A leucine in a loop of the target, a CR-type domain-containing protein from Bacteroidota, is approached by both helices of a 79-residue minibinder. The site around it is also made of loops, with nonpolar side chains interspersed among charged ones. Every gain, loss or absence of change described here is a computed estimate, as is every structure, and none has been measured.

Target sequence: MNVKINCAFCNGTGIDPFGLLSSISKCQVCKGSKLVDIKEPFISCVYCSGSGENKLGARVPCIVCGGKGNNNVHNKIDCNQCKGTGNGSDYLPCTLCGGIGLK

Starting binder sequence: SPEKERRIRWIRRSYGGFAEGLVEEARELIEQIIEEARRNHHDHHEADREIERVLREVEEVLREITEQMERMIRIVLNN

Predicted structure:
């Protein structure tokens, strides 16, 4: 069920991209493993555009995908509230799909 | 409103998860600093300074996490 994919937040380096605690701190998402578990099927996270980074500026992972850069999806129908963008009008994650962009 | 409360709980849980992860990483790093100092006979003042730096950075990052979480909650409450 789960597969391993490249950790988007650290771009597979295993090292925290912001150097939060030191220049060699482990990535807070993959914990240094360079890979993350995700359930199929999945798509690139529309909220962070696949980067895994926090869109709102804090030095933490994307709050929608958790830093994985991808989201598990149940179907492929665009969310009619955000029209597939994952964004609410206030730039927070869409309240209907939770930021995934699909229902 | 029940919808706002649910959204706020999700925000708090998400940012709380980030904070918990940061604290755990800091604990592991501090343990490594202590272990290295013991193993290599490093000056205890050097290890203490490294630990103090880590704790200062933890405080700074926790402040950022909290400030962003509170900003998001304020946006939800004002809608």
């Amino acid at each position: 069920m789960n597969v391993k994919i490249n950790c988007a937040f650290c771009n597979g380096t295993g090292i925290d991209p912001f150097g939060l605690l030191s220049s060699i701190s482990k990535c807070q998402v993959c914990k240094g493993s360079k890979l993350v578990d995700i359930k199929e099927p999945f798509i690139s996270c529309v909220y962070c555009s696949g980067s895994g980074e926090n869109k709102l500026g804090a030095r933490v992972p994307c709050i929608v995908c958790g830093g994985k850069g991808n989201n598990n999806v149940h179907n492929k129908i665009d969310c009619n509230q955000c029209k597939g963008t994952g964004n609410g009008s206030d730039y927070l994650p869409c309240t209907l799909c939770g930021g995934i962009g699909l229902k | 409103s029940p919808e706002k409360e649910r959204r706020i709980r999700w925000i708090r849980r998400s940012y709380g998860g980030f904070a918990e992860g940061l604290v755990e990483e800091a604990r592991e790093l501090i343990e490594q600093i202590i272990e290295e100092a013991r193993r290599n006979h490093h000056d205890h003042h050097e290890a203490d300074r490294e630990i103090e730096r880590v704790l200062r950075e933890v405080e700074e990052v926790l402040r950022e996490i909290t400030e962003q979480m509170e900003r998001m909650i304020r946006i939800v409450l004002n809608n």

That leucine is target Leu21, met by binder Leu22, Glu25 and Leu29 from the first helix and Arg53 and Glu57 from the second. Binder Trp10, Tyr15 and Phe18 cover a nonpolar stretch around target Val60, Pro61 and Ile63, while target Lys26, Arg59 and Asp90 take part in salt bridges. All substitutions are in the binder, and each mutant is made from the best design so far and compared with it.

The mutant E25H/E57I/M72K is predicted to bind worse. It replaces two glutamates that lie against target Leu21 and puts a charge where Met72 met target Leu56, Ile63 and Leu92. No reliable complex emerges, so the loss cannot be traced to particular contacts.

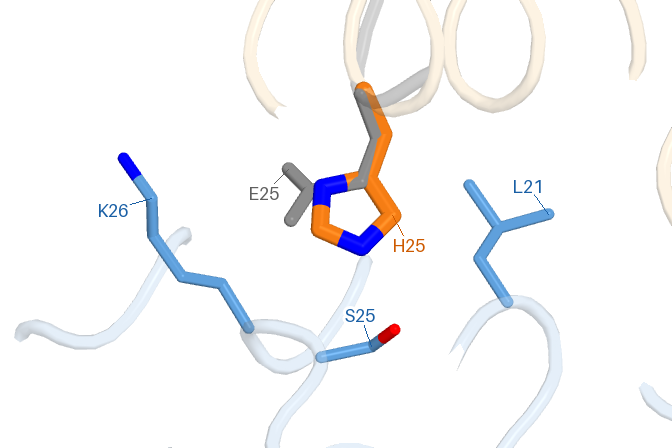
E25H laid onto the earlier design's pose, with the old side chain gray, the new one orange and target Leu21, Ser25 and Lys26 blue. The close-ups each come from a single predicted structure, whose polar contacts are dashed; the discussion ignores those that don't recur across predictions.

Combining R7K, E57D and I65G is computed to be unfavorable. Binder Arg7 pairs with target Asp90, Glu57 touches target Leu21, and Ile65 rests on target Val60. Each replacement is shorter, and glycine may also loosen the helix, but the mutant's placement is too uncertain to confirm either explanation.

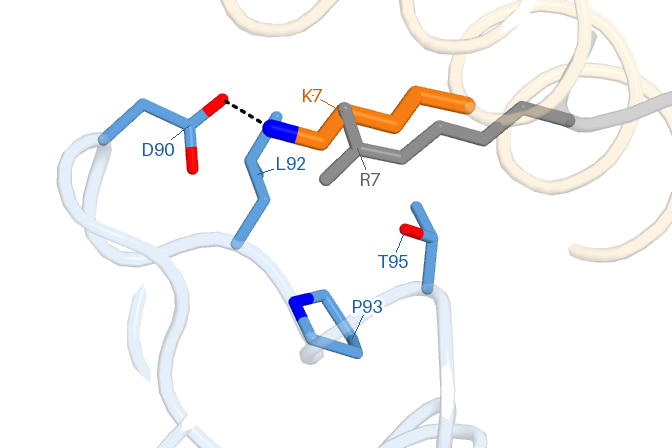
R7K with target Asp90, Leu92, Pro93 and Thr95.

With A26F and Q68Y, predicted binding is worse. Binder Phe26 reaches target Leu21, and Tyr68 keeps a hydrogen bond to target Asn54 but gives up the one to the target's Leu56 backbone. Binder Tyr15, Leu22 and Met72 all lose contacts, suggesting that the added rings fit at their neighbors' expense.

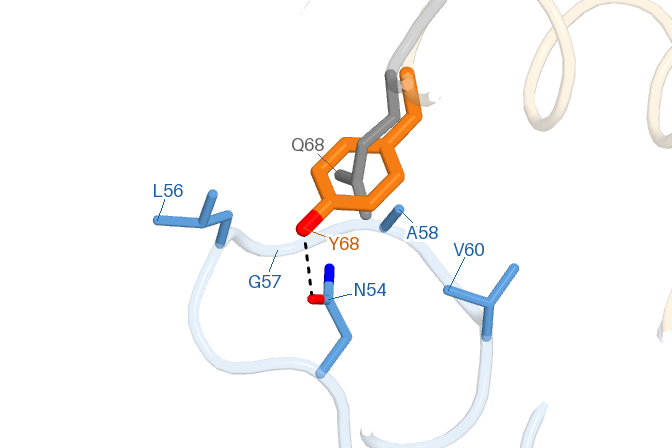
Q68Y with target Asn54, Leu56, Ala58 and Val60.

The mutant carrying E57V, I65N and Q68N is predicted to bind worse. An amide replaces the hydrocarbon against target Val60, and binder Asn68 may be too short for glutamine's hydrogen bonds to target Asn54 and Leu56. Without a dependable model of the complex, these reasons remain conjecture.

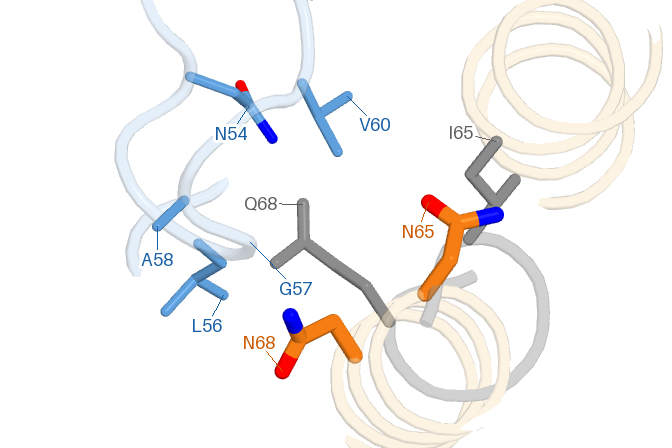
Q68N and I65N with target Asn54, Leu56, Ala58 and Val60.

The set W10R, Q68H and M72A is computed to be about neutral. Binder Arg10 loses tryptophan's packing against target Ile63 and Pro93, and Ala72 only grazes target Leu92, although His68 preserves the hydrogen bond to the target's Leu56 backbone. The contacts do not explain why the losses cost so little.

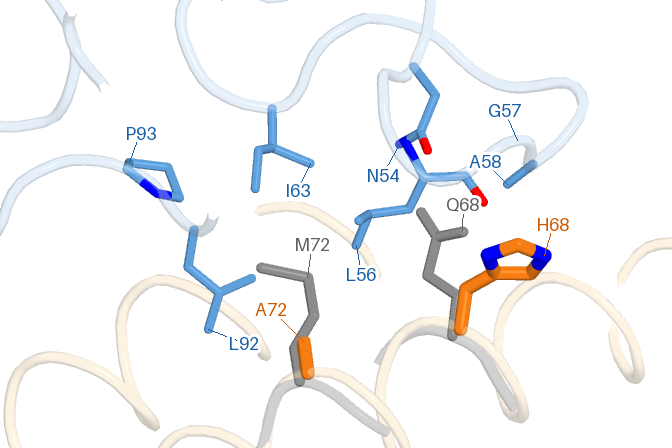
Q68H and M72A with target Asn54, Leu56, Ile63 and Leu92.

Together, F18V, R71E and M72W are computed to be unfavorable. They remove the ring covering target Val60, Pro61 and Ile63, reverse a charge near target Leu56, and exchange a flexible methionine for a bulky indole. Lost packing and crowding are both possible, but the binder cannot be placed with any certainty. The starting sequence remains the best design so far.

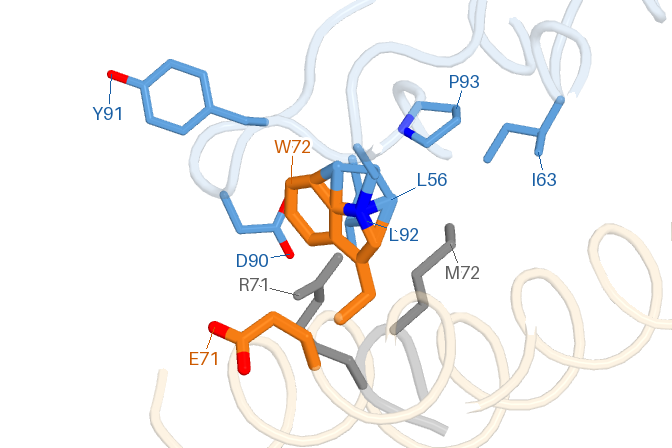
M72W and R71E with target Leu56, Ile63, Asp90 and Leu92.

The mutant S14F/Q68L is predicted to bind far better. Where serine scarcely reached target Ile63, binder Phe14 lies across target Pro61, Cys62, Ile63 and Gly66. Binder Leu68 surrenders glutamine's hydrogen bonds but stays against target Leu56, and binder Tyr15, Phe18 and Leu22 find new partners. Burial of more nonpolar surface is a plausible cause, though the shares of the two substitutions cannot be separated. Both are carried forward.

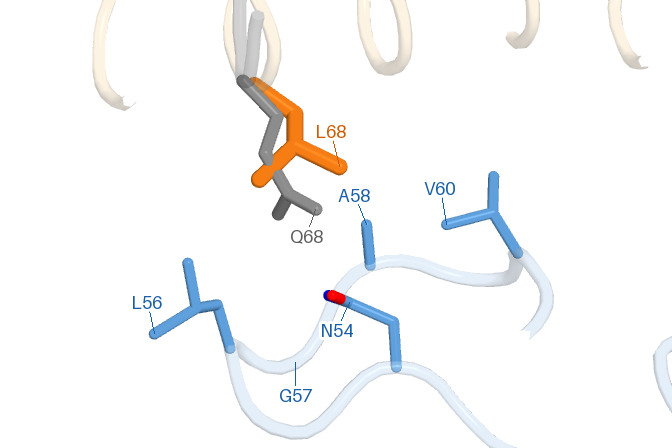
Q68L with target Asn54, Leu56, Ala58 and Val60.

Adding R53E, V54I and M72E gives a mutant predicted to bind worse. The hydrogen bond from binder Arg53 to the target's Leu21 backbone disappears, and Ile54 merely brushes that leucine. Binder Glu72 still meets target Leu56 and Leu92, but a carboxylate beside two leucines may lose water without gaining a polar partner.

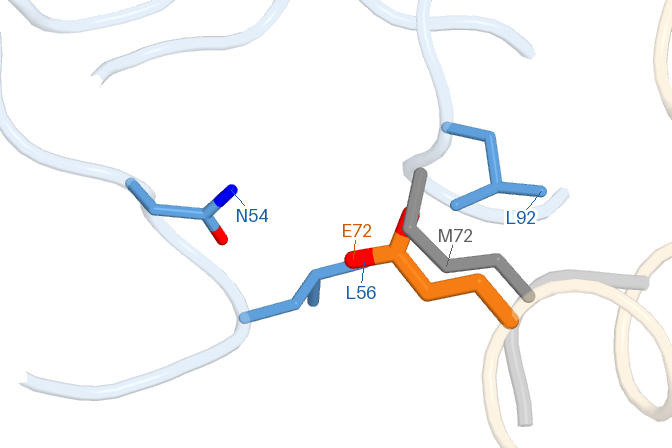
M72E with target Asn54, Leu56 and Leu92.

The combination R7W/E64D/M72P is computed to be strongly unfavorable. Binder Trp7 rests against target Leu92, Pro93 and Thr95 but cannot reproduce arginine's salt bridge with target Asp90, whereas Asp64 retains the bridge to target Arg59. Binder Pro72 loses contact with target Leu56 and, lacking a backbone amide hydrogen, probably disturbs the second helix as well.

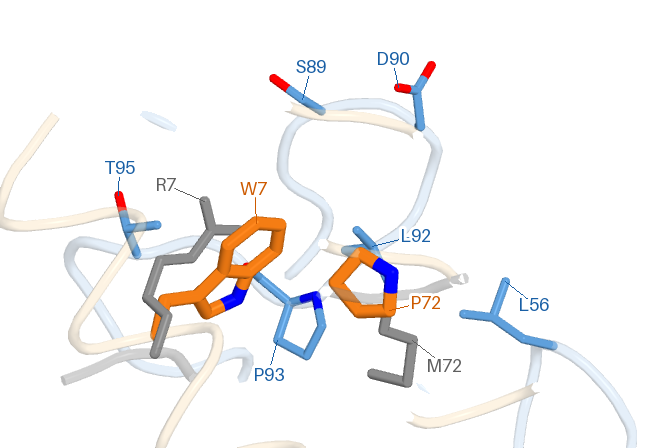
R7W and M72P with target Leu56, Asp90, Leu92, Pro93 and Thr95.

With E25Y, E57N and V58L, the design is predicted to bind better. All three new side chains meet target Leu21. Binder Asn57 lies against it and hydrogen-bonds to its backbone, as Arg53 ceases to do, and Leu58 makes a contact that valine could hardly reach. Binder Tyr25 keeps the hydrogen bond to the target's Lys26 backbone and extends to target Ser25 and Gln28. A closer fit around the leucine may explain the gain, and this mutant becomes the best design so far.

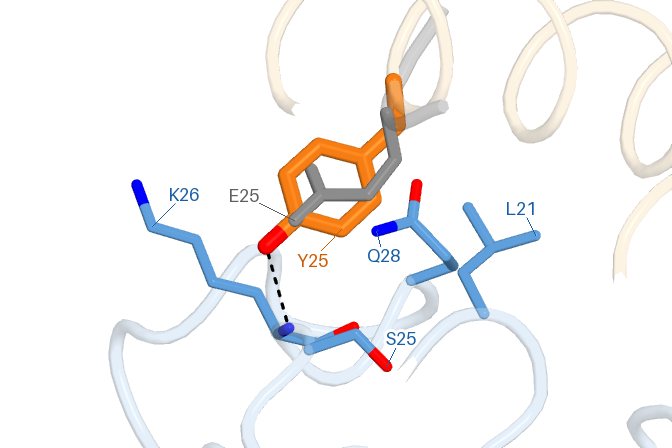
E25Y with target Leu21, Ser25, Lys26 and Gln28.

The pair H44W and I65T is computed to be unfavorable. Position 44 has no lasting contact with the target in either form. Binder Thr65 still touches target Val60, but with a smaller, more polar side chain, and binder Tyr15 loses its hydrogen bonds to the backbone of target Pro61 and Ile63. A looser fit near that valine is plausible, although an indirect effect of the tryptophan cannot be excluded.

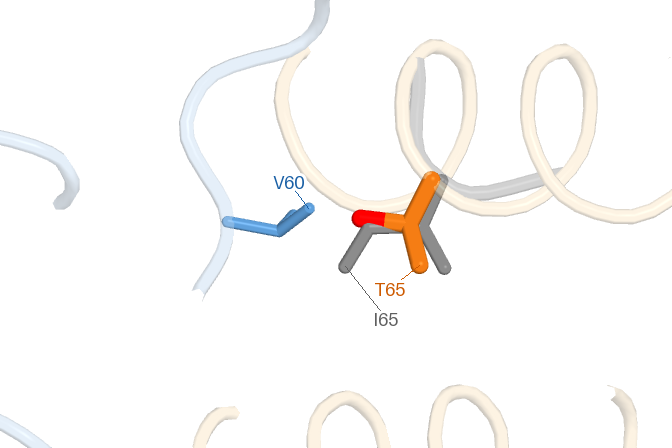
I65T with target Val60.

The mutant E3I/Y25E/E28F is predicted to bind better. Glutamate returns to position 25, keeping the hydrogen bond to the backbone of target Lys26 and now forming a salt bridge with its side chain too. Binder Ile3 gives up a hydrogen bond to target Thr95, and position 28 has no persistent partner before or after. The charge pair is the most visible gain, but it cannot be credited alone. All three substitutions are carried forward.

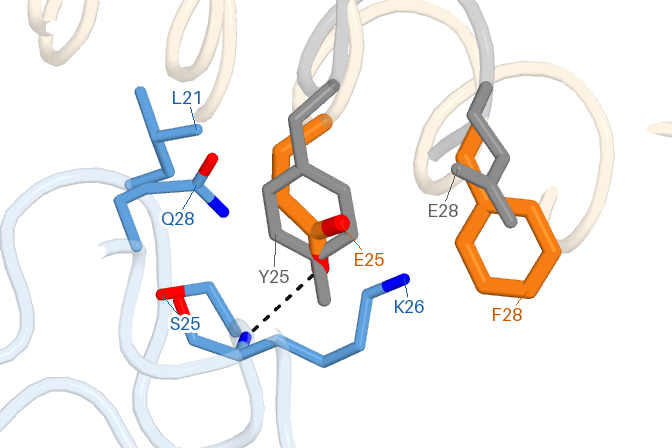
Y25E and E28F with target Leu21, Ser25, Lys26 and Gln28.

Introducing F18Q, V61Y and R71Y is computed to be unfavorable. Binder Phe18 spans target Leu20, Gln28, Val60 and Pro61, of which glutamine reaches only the proline. Binder Tyr71 loses arginine's hydrogen bond to the target's Leu56 backbone, and the salt bridge to target Lys26 also goes. A new contact between binder Tyr61 and target Arg59 apparently does not compensate.

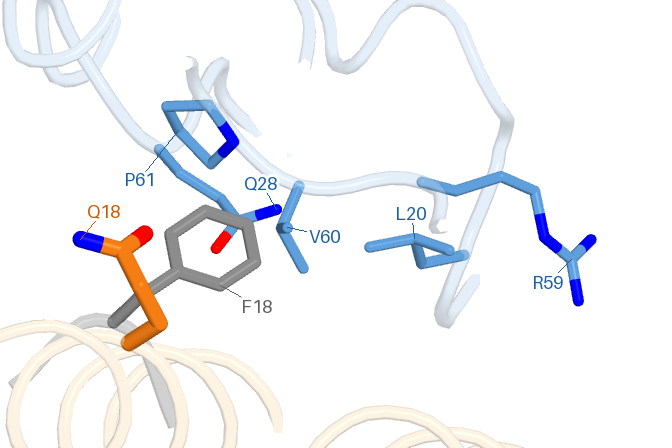
F18Q with target Leu20, Gln28, Val60 and Pro61.

The mutant F18E/I65T/L68N is predicted to bind far worse. Binder Glu18 holds only target Pro61, Thr65 loses contact with target Val60, and Asn68 no longer rests on target Leu56 and Ala58. Each substitution turns a nonpolar side chain into a polar one, which probably leaves the hydrophobic center of the site poorly covered.

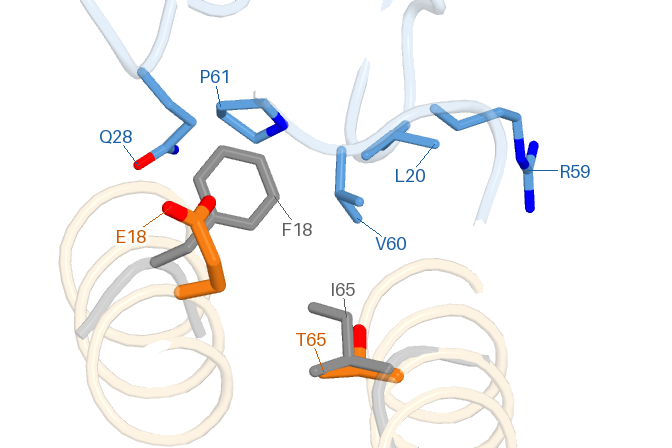
F18E and I65T with target Leu20, Gln28, Val60 and Pro61.

Pairing R7D with F18L is computed to be strongly unfavorable. Aspartate breaks the salt bridge with target Asp90 and brings a like charge into its neighborhood. Binder Leu18 keeps target Val60 and Pro61 but falls short of target Leu20 and Gln28. Reach may therefore matter as well as hydrophobicity at position 18, though the charge reversal could account for much of the loss.

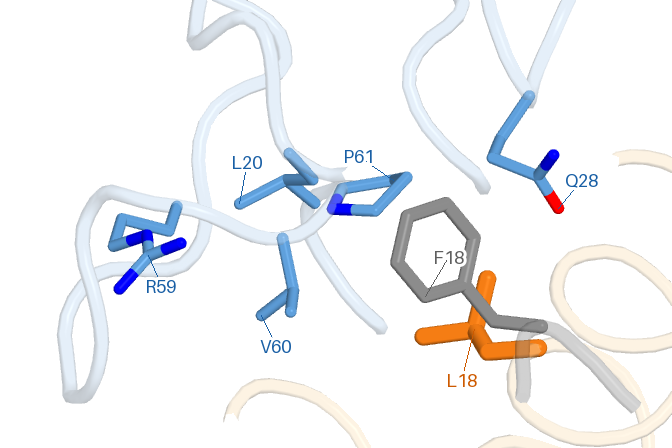
F18L with target Leu20, Gln28, Val60 and Pro61.

With I11G, E64I and M72H, predicted binding is essentially unchanged. Position 11 only skims target Ile63 either way, binder Ile64 forfeits the salt bridge to target Arg59, and His72 keeps target Leu92 but not Leu56. New contacts from binder Phe14 and Leu68 to target Val60 may offset these losses, or the salt bridge may be worth little. The substitutions are not retained.

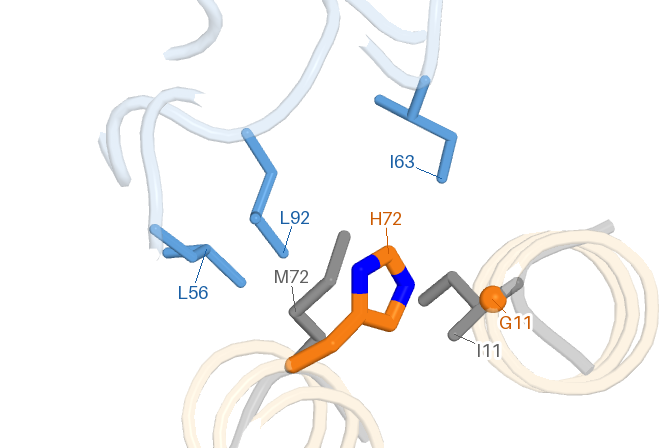
M72H and I11G with target Leu56, Ile63 and Leu92.

The mutant bearing V54Y, E64T and V76M is predicted to bind far worse. Larger side chains replace two valines on the fringes of target Leu21 and Leu92, and threonine removes the charge that pairs with target Arg59. Since the preceding mutant tolerates losing that charge, crowding is a reasonable suspicion, but there is no trustworthy model of the complex to check it against.

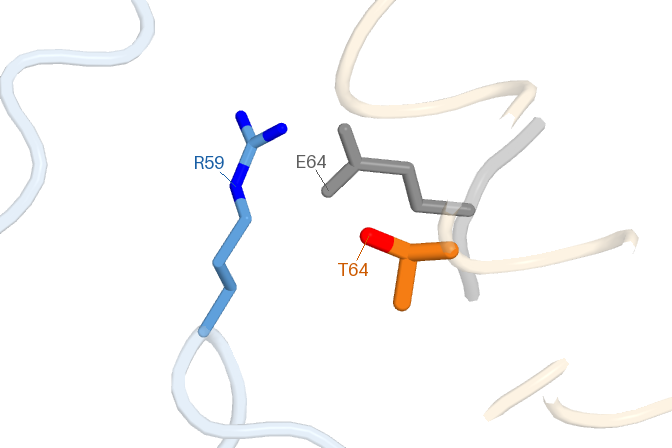
E64T with target Arg59.

The best design overall is the one produced by E3I/Y25E/E28F. It differs from the starting sequence by E3I, S14F, E28F, E57N, V58L and Q68L, is predicted to bind far better than that sequence, and has a confidently modelled interface.

Final binder sequence: SPIKERRIRWIRRFYGGFAEGLVEEARFLIEQIIEEARRNHHDHHEADREIERVLRNLEEVLREITELMERMIRIVLNN

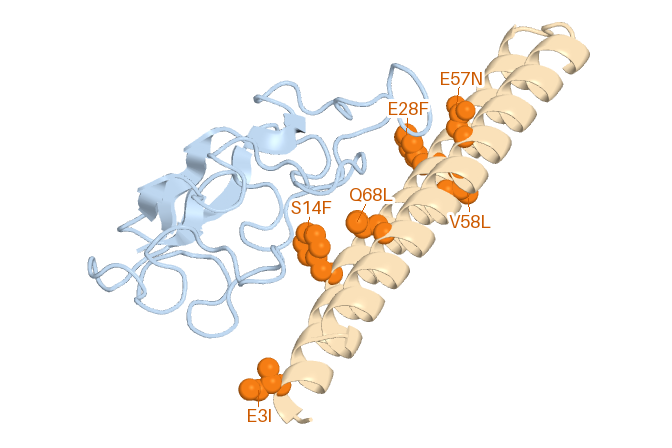
The whole final complex, with the target pale blue, the binder pale orange and the side chains that differ from the start as orange spheres.

The predictions favor a binder that covers the target's nonpolar loops broadly. Aromatic rings at binder positions 14, 15 and 18 lie over the target stretch from Val60 to Ile63, with Phe18 also reaching target Leu20 and Gln28. Aliphatic side chains at binder positions 65 and 68 complete the cover at target Val60 and Leu56. Target Leu21 is best served by binder leucines at 22, 29 and 58, together with an asparagine at 57 that hydrogen-bonds to its backbone. Around these patches, the favored design pairs binder Arg7 with target Asp90 and binder Glu25 with target Lys26.

Binder Trp10, Glu64 and Met72 appear less essential, since each is replaced in a mutant with little predicted change. The predictions argue against smaller or polar side chains at 18 and 65, against replacing Arg7, and against a charge, a tryptophan or a proline at 72. Each of these preferences is inferred from substitutions made in combination.